# Redesigning a minibinder against a DUF6879 domain-containing protein

The target is a DUF6879 domain-containing protein from Streptosporangiaceae.

Target sequence: MRGESLDIAGMDEWIEAHFTRTAFRLEVLPQYTVPSDADNVADYLSGRAGPTWAQGGPWFDHLAAERASGKRRYRVRIVAEPTPYIRYECEWGYVYTTAAGEEVYVLDPGEAVIPAHPLVDHDWWLLDDRHVLDMTYDSAGQFVGARPLEESEAGPYIACRDAVLAAARPFAEYWRDHPELRRAATAGDP

Starting design, an 89-residue minibinder: MRLPDLDELLAALSEEQREEILELQFEFVEEFFRVKGNGDGGEDDLEALVEKYDFADAEDLKEKKRETFFIVAEYYVEGLIDPAFRRRR

Co-folded model of the target and the binder:
Amino acid sequence: MRGESLDIAGMDEWIEAHFTRTAFRLEVLPQYTVPSDADNVADYLSGRAGPTWAQGGPWFDHLAAERASGKRRYRVRIVAEPTPYIRYECEWGYVYTTAAGEEVYVLDPGEAVIPAHPLVDHDWWLLDDRHVLDMTYDSAGQFVGARPLEESEAGPYIACRDAVLAAARPFAEYWRDHPELRRAATAGDP
Amino acid sequence: MRLPDLDELLAALSEEQREEILELQFEFVEEFFRVKGNGDGGEDDLEALVEKYDFADAEDLKEKKRETFFIVAEYYVEGLIDPAFRRRR
Repeated sequence: MRGESLDIAGMDEWIEAHFTRTAFRLEVLPQYTVPSDADNVADYLSGRAGPTWAQGGPWFDHLAAERASGKRRYRVRIVAEPTPYIRYECEWGYVYTTAAGEEVYVLDPGEAVIPAHPLVDHDWWLLDDRHVLDMTYDSAGQFVGARPLEESEAGPYIACRDAVLAAARPFAEYWRDHPELRRAATAGDP
Repeated sequence: MRLPDLDELLAALSEEQREEILELQFEFVEEFFRVKGNGDGGEDDLEALVEKYDFADAEDLKEKKRETFFIVAEYYVEGLIDPAFRRRR
């Protein structure tokens, strides 16, 4: 039986308990509404210098500790359109999280075909190739809940992960090929 | 101090020299992450880093690590540091 839907704290505890070797995340939404990010996003969009250590540094330290312990955290980010939120994620997030030890892969339908797998339509975690945490967001991109699945349901998620990874490219490569997405490149547009 | 002011140093160097310096600085950042990021790193391990890199104290080391990390990360993503460096040769 599927477990009960988890709130943010429950999700974090679940991930910590079930992430021993690998953690794969599929992210598909054009933006997320995360209260703890709101000030950082506003600073980014207003043109403030950053990120500062307070804005991301503790997370970068956490990622480096995970990598040092032998864990692998990786994700495919589907970028259907380069929204302001996605530009923030890339320029103030992935630039630094990839240096800290996270693997980020980008799947942009403008340059590659999104696999026709039915599970590319929402966010989820696959931990240790066996534990699936199925995520629900509302239409505004706010987190609603996460539901642990039975291990017997993991097969389609593994297949989807393999398909989206094969279609995606490393973030650093994508970022270098898309300088138009950088804040400095857009700040100069009339 | 063994680790220079990175901005001033990089401005004076050729591209090849910048790559060598950035790889060394990234090694420093990763070593610091290993000591502090494991959460249980002892004060002896941190003190060894302070001595190894000739910092005044632990706060000086932490500040330099933070500054270095931002610069090195940006250079790493731009392909100005050898990607194989990440494998901790």

Every structure and every binding outcome described here was computed by a structure prediction model; none was measured in an assay.

1. The first mutant combined three mutations in the binder's helix 4: aspartate 60 to glutamate, lysine 65 to tyrosine, and valine 72 to alanine. In the starting design, Lys65 formed a salt bridge with the target's Asp61, while Asp60 and Val72 had no steady contact with the target. The triple mutant ranked far better and became the reference. Tyr65 now packed against the target's Trp53 and kept hold of Asp61 through a hydrogen bond. Elsewhere, the binder's Lys36 gained a salt bridge with Asp61, and Phe70 reached the target's Phe60. An aromatic side chain with a polar hydroxyl plausibly suits a site that offers both a tryptophan and an acid, but the three mutations were not separated.

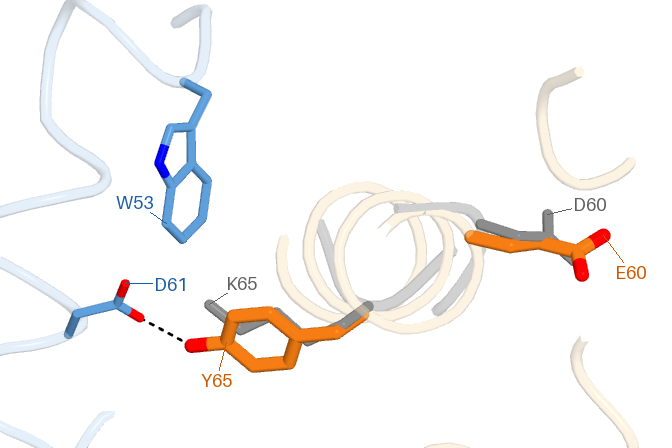
Lysine 65 to tyrosine and aspartate 60 to glutamate in close-up, with the old side chains gray, the new ones orange, and the target's Trp53 and Asp61 blue. Dashes in these pictures mark polar contacts in a single prediction; some don't hold up in repeat predictions, and the text doesn't count them.

2. The next mutant changed glutamine 17 to glutamate, in helix 2 of the binder. Gln17 had no steady contact with the target. The mutation was computed to be favorable, and the mutant replaced the reference. Glu17 did not touch the target either, and Phe70 lost its contact with the target's Phe60. The contacts therefore do not explain the gain.

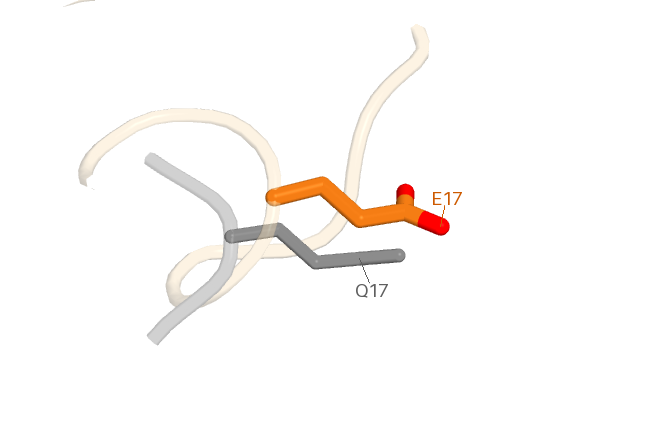
Glutamine 17 to glutamate in close-up, with no target residue close enough to be drawn.

3. Three helix 4 mutations came together next: arginine 66 to phenylalanine, glutamate 74 to arginine, and glutamate 78 to leucine. In the reference, Arg66 lay against the target's Trp53, Glu74 packed against Tyr96 and hydrogen-bonded to it, and Glu78 formed a salt bridge with Arg182. This mutant ranked far worse, and the reference stayed as it was. The model could not place the mutant reliably on the target, so its new contacts are unknown. Leucine cannot pair with the charge of Arg182, which may account for part of the loss, though the three mutations cannot be told apart here.

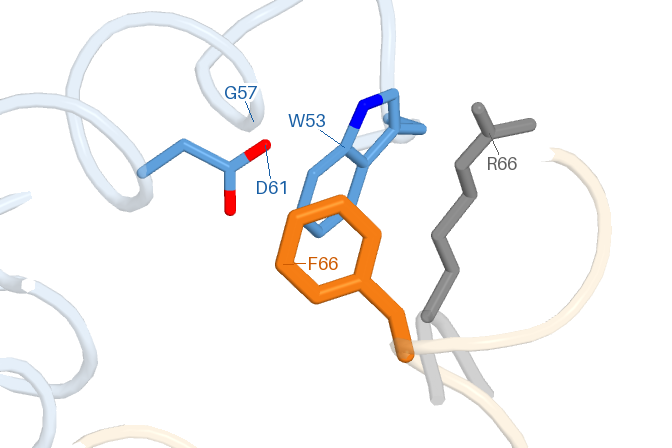
Arginine 66 to phenylalanine, laid onto the earlier design's pose, with the target's Trp53, Gly57 and Asp61.

4. Phenylalanine 32 to tyrosine, in helix 2, was tried alone. Phe32 made no steady contact with the target. The mutation was computed to be unfavorable, and the reference was kept. Tyr32 did not contact the target either, so the interface offers no explanation for the drop.

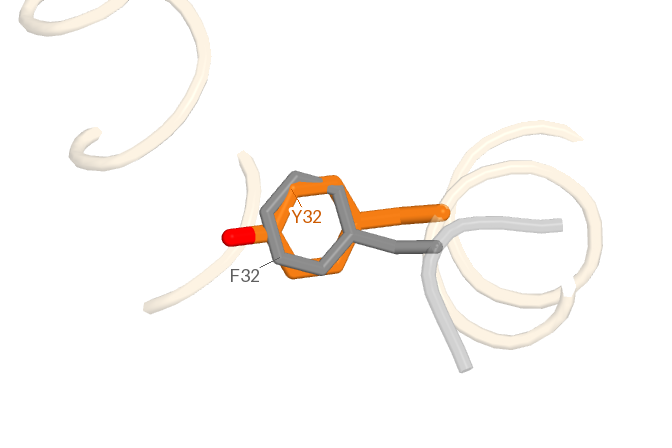
Phenylalanine 32 to tyrosine in close-up, with no target residue close enough to be drawn.

5. Another single mutation, phenylalanine 69 to tyrosine, fell in helix 4. Phe69 packed against four target residues: Phe60, Tyr96, Ala99 and Ala100. With tyrosine there, the mutant ranked far worse and was not carried forward. Its pose was too uncertain to read contacts from. The mutation adds only a hydroxyl group, so the likely problem is a polar group placed among largely apolar neighbors.

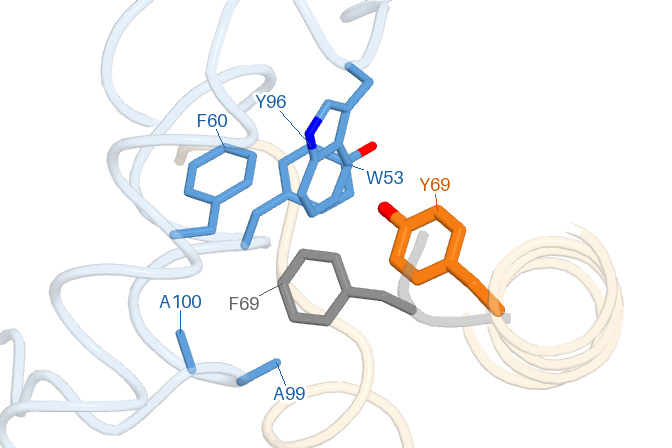
Phenylalanine 69 to tyrosine, laid onto the earlier design's pose, with the target's Trp53, Phe60, Tyr96, Ala99 and Ala100.

6. Arginine 66 to phenylalanine was then tested by itself. As before, Arg66 packed against the target's Trp53 in the reference. The single mutation was computed to be strongly unfavorable, leaving the reference unchanged. Phe66 still packed against Trp53, while the binder's Lys36 lost its contact with Ala65. Since the contact with Trp53 survived, it cannot account for the result; the loss of arginine's positive charge is a possible cause, but the contacts do not show it.

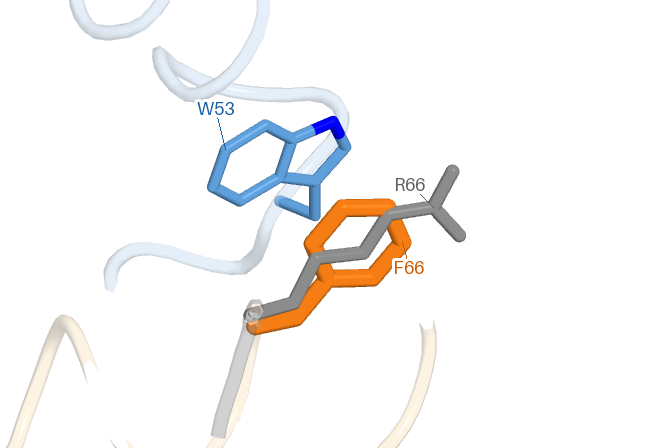
Arginine 66 to phenylalanine in close-up, with the target's Trp53.

7. This mutant carried tyrosine 65 to isoleucine, tyrosine 76 to leucine, and glutamate 78 to lysine, all in helix 4. Tyr65 packed against the target's Trp53 and hydrogen-bonded to Asp61, Tyr76 lay against Thr98 and Ala99, and Glu78 held its salt bridge with Arg182. Together the mutations ranked far worse, and the reference stood. No dependable pose emerged. Lysine at position 78 would bring a positive charge toward the positive Arg182, a probable contributor, but the shares of the three mutations are unknown.

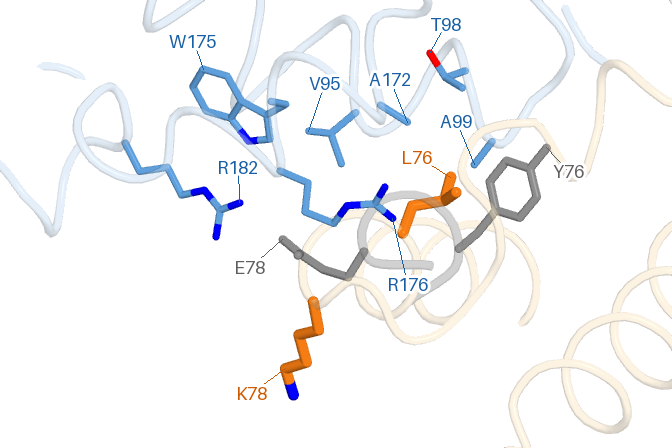
Tyrosine 76 to leucine and glutamate 78 to lysine in close-up, with the target's Val95, Thr98, Ala99, Ala172, Trp175, Arg176 and Arg182.

8. Phenylalanine 33 to leucine, in helix 2, was a single mutation. Phe33 packed against the target's Ala64 and Ala100. The leucine mutant ranked far worse, so the reference did not change. Leu33 kept Ala64 but lost Ala100, and Lys36 no longer touched Ala65. Leucine is smaller than phenylalanine and lacks its flat ring, so it probably covers this alanine-lined surface less well.

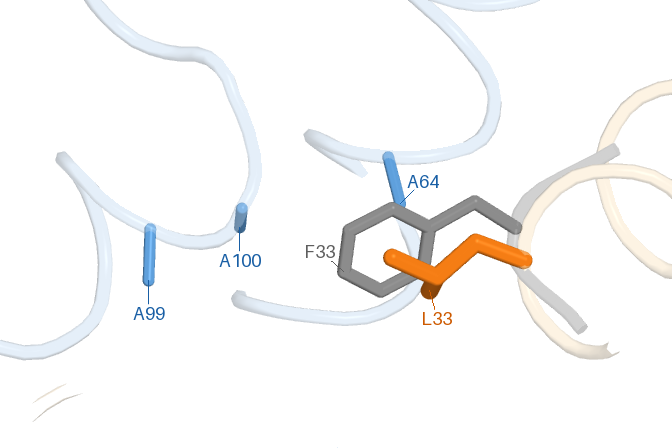
Phenylalanine 33 to leucine in close-up, with the target's Ala64, Ala99 and Ala100.

9. Helix 4 next took arginine 66 to valine, phenylalanine 70 to tyrosine, and valine 77 to tryptophan. Arg66 lay against the target's Trp53; Phe70 packed against Pro51, Thr52, Trp53 and Tyr96; Val77 packed against Val95 and Ala172, and its backbone hydrogen-bonded to Arg176. The combination was computed to be strongly unfavorable and was set aside. The model gave no trustworthy placement. Tryptophan is far larger than valine and may not fit at position 77, but this mutant does not isolate that effect.

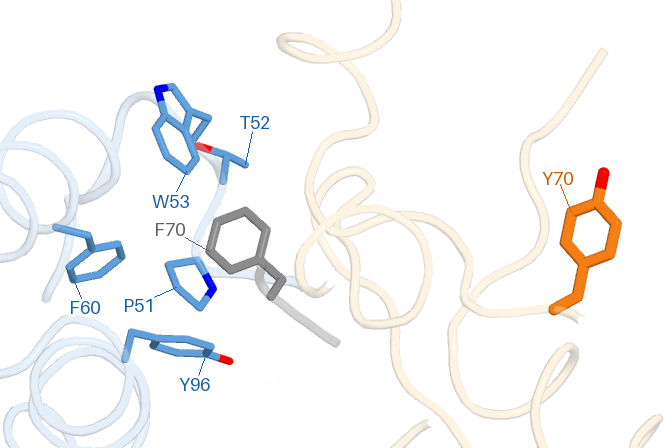
Phenylalanine 70 to tyrosine, laid onto the earlier design's pose, with the target's Pro51, Thr52, Trp53, Phe60 and Tyr96.

10. Arginine 66 to alanine, alanine 73 to leucine, and tyrosine 76 to glutamate made up the next mutant, again in helix 4. Arg66 touched the target's Trp53, Ala73 packed against Tyr96, and Tyr76 lay against Thr98 and Ala99. Ranked against the reference, the mutant came out far worse, and the reference was retained. Its pose could not be trusted. Glutamate puts a negative charge where an aromatic ring had been packing, which may have hurt, although any of the three mutations could be responsible.

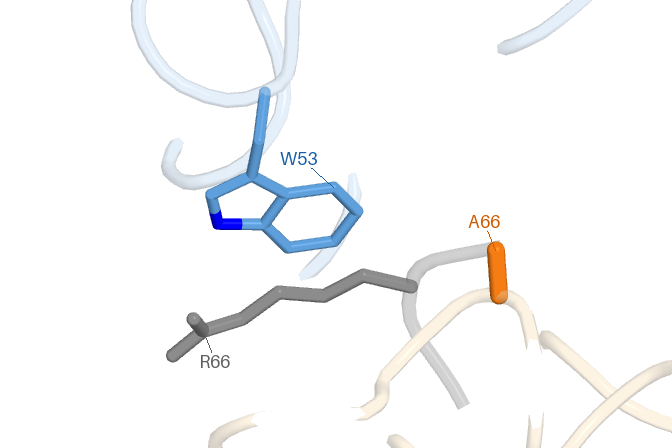
Arginine 66 to alanine, laid onto the earlier design's pose, with the target's Trp53.

11. Here the mutations were spread out: phenylalanine 33 to isoleucine in helix 2, glutamate 78 to asparagine in helix 4, and arginine 86 to tyrosine in helix 5. Phe33 packed against the target's Ala64 and Ala100, Glu78 formed the salt bridge with Arg182, and Arg86 sat close to Arg67, like charge near like charge. The mutant ranked worse, and the reference remained. Ile33 packed against Ala64 and Arg67, Asn78 hydrogen-bonded to Arg182, and Tyr86 had no steady contact. The binder's Glu30 gained a salt bridge with Arg67, but Tyr65 lost its hydrogen bond to Asp61 and Lys36 its contact with Ala65. Replacing the charged pairing at Arg182 with a neutral one may have cost something, though the mutations are not separated.

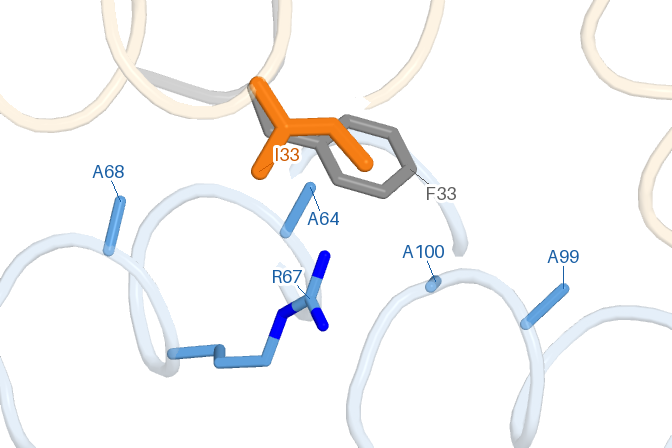
Phenylalanine 33 to isoleucine in close-up, with the target's Ala64, Arg67, Ala68, Ala99 and Ala100.

12. Tyrosine 65 to arginine, phenylalanine 70 to tryptophan, and glutamate 74 to isoleucine were combined in helix 4. Tyr65 packed against the target's Trp53 and hydrogen-bonded to Asp61; Phe70 packed against Pro51, Thr52, Trp53 and Tyr96; Glu74 both packed against Tyr96 and hydrogen-bonded to it. The result was computed to be strongly unfavorable, and the reference held. Again, the pose was unreliable. Isoleucine's side chain cannot form the hydrogen bond that Glu74 made with Tyr96, one likely loss among three untested individually.

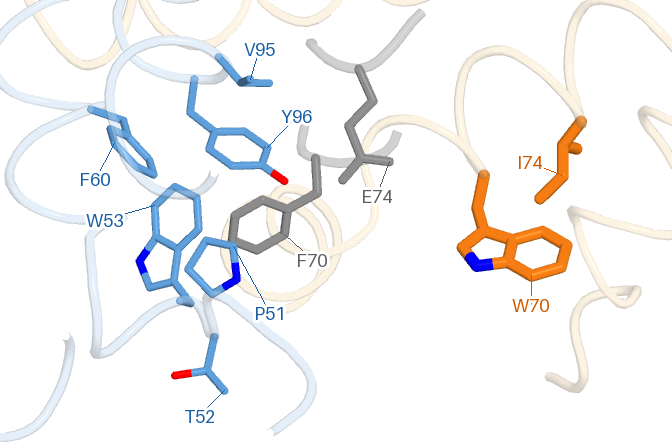
Phenylalanine 70 to tryptophan and glutamate 74 to isoleucine, laid onto the earlier design's pose, with the target's Pro51, Thr52, Trp53, Phe60, Val95 and Tyr96.

13. This mutant joined leucine 6 to alanine in helix 1, lysine 36 to leucine in helix 2, and alanine 48 to glutamate in helix 3. Lys36 packed against the target's Asp61 and Ala65 and formed a salt bridge with Asp61; Leu6 and Ala48 had no steady contact. The mutant ranked better and became the new reference. Leu36 kept the packing against both residues but gave up the salt bridge, while Ala6 and Glu48 stayed clear of the target. Leucine's apolar side chain may suit Ala65, but the gain cannot be assigned to any one of the mutations.

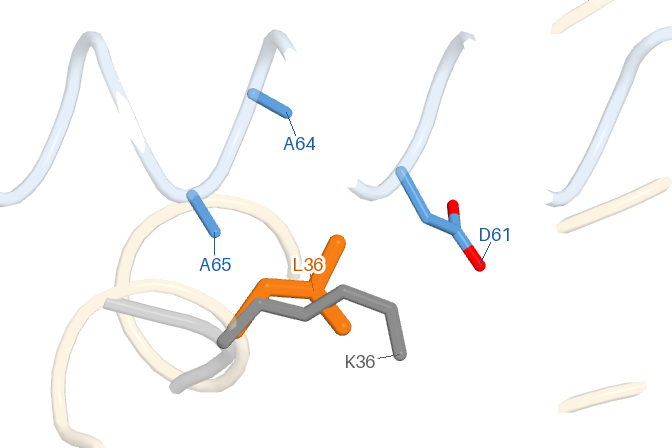
Lysine 36 to leucine in close-up, with the target's Asp61, Ala64 and Ala65.

14. Arginine 66 to phenylalanine returned as a single mutation, now with Leu36 in the background. Arg66 still packed against the target's Trp53. Once more the mutant ranked far worse, and the reference was unchanged. This time the model could not settle on a reliable pose. The loss of positive charge remains a possible reason, unproven by the contacts.

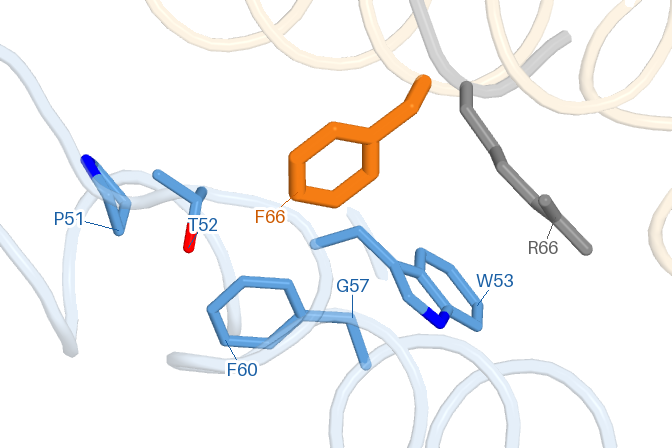
Arginine 66 to phenylalanine in close-up, with the target's Pro51, Thr52, Trp53, Gly57 and Phe60.

15. Leucine 36 to aspartate in helix 2 was combined with tyrosine 65 to isoleucine and phenylalanine 70 to leucine in helix 4. Leu36 packed against the target's Asp61 and Ala65; Tyr65 packed against Trp53 and hydrogen-bonded to Asp61; Phe70 packed against Pro51, Thr52, Trp53 and Tyr96. The mutant was computed to be strongly unfavorable and was not adopted. No reliable pose was obtained. Aspartate at position 36 would face the like charge of Asp61, a plausible but unisolated cause.

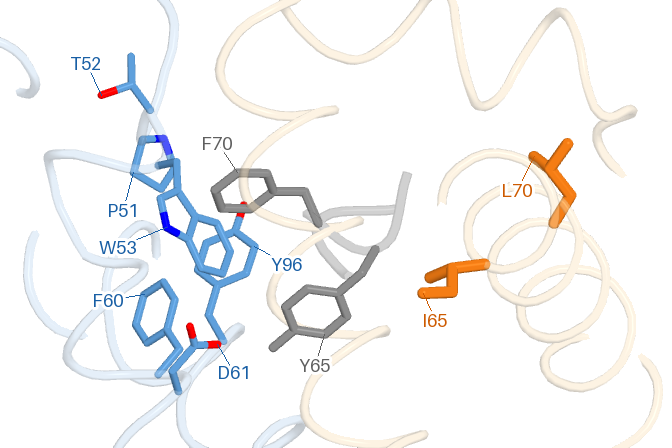
Phenylalanine 70 to leucine and tyrosine 65 to isoleucine, laid onto the earlier design's pose, with the target's Pro51, Thr52, Trp53, Phe60, Asp61 and Tyr96.

The overall best was therefore the thirteenth mutant, which also carries the mutations of the first two. It ranked far better than the starting design, with a confidently predicted interface.

Final design: MRLPDADELLAALSEEEREEILELQFEFVEEFFRVLGNGDGGEDDLEELVEKYDFADAEELKEKYRETFFIAAEYYVEGLIDPAFRRRR

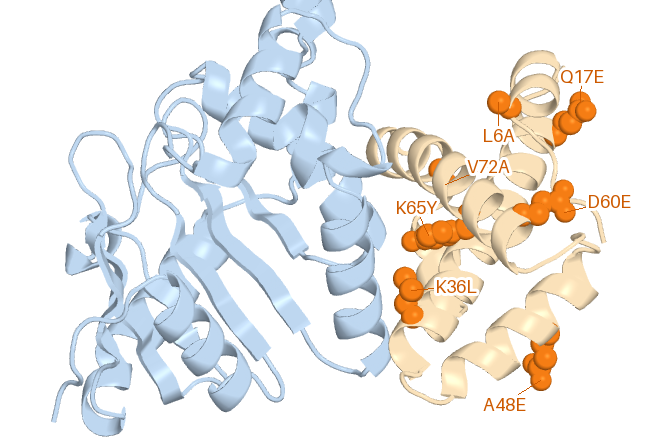
The whole final complex, with the target pale blue, the binder pale orange, and the side chains that differ from the start shown as orange spheres.

For this target, the predictions favor a binder that lays helix 4 across the site, with helix 2 in support. The clearest lessons come from single mutations. Position 69 favors phenylalanine over tyrosine among the target's Phe60, Tyr96, Ala99 and Ala100. Position 33 favors phenylalanine over the smaller leucine beside the target's alanines. Position 66 favors arginine over phenylalanine, even though both can pack against Trp53.

Other lessons are less certain because the mutations came in groups. Tyrosine at 65 looks well suited to Trp53 and Asp61, and phenylalanine at 70 to Pro51, Thr52, Trp53 and Tyr96. Glutamate appears useful at 74, beside Tyr96, and at 78, opposite Arg182. Tyrosine at 76, alanine at 73 and valine at 77 are best kept until tested singly. Leucine is acceptable at 36, near Asp61 and Ala65, where an acid is a poor prospect.

What to avoid, on these predictions, is a polar group added at 69, a smaller side chain at 33, or, more tentatively, a charge that matches its target neighbor. Positions away from the interface deserve care too: mutations at 17 and 32 shifted the predicted ranking without touching the target.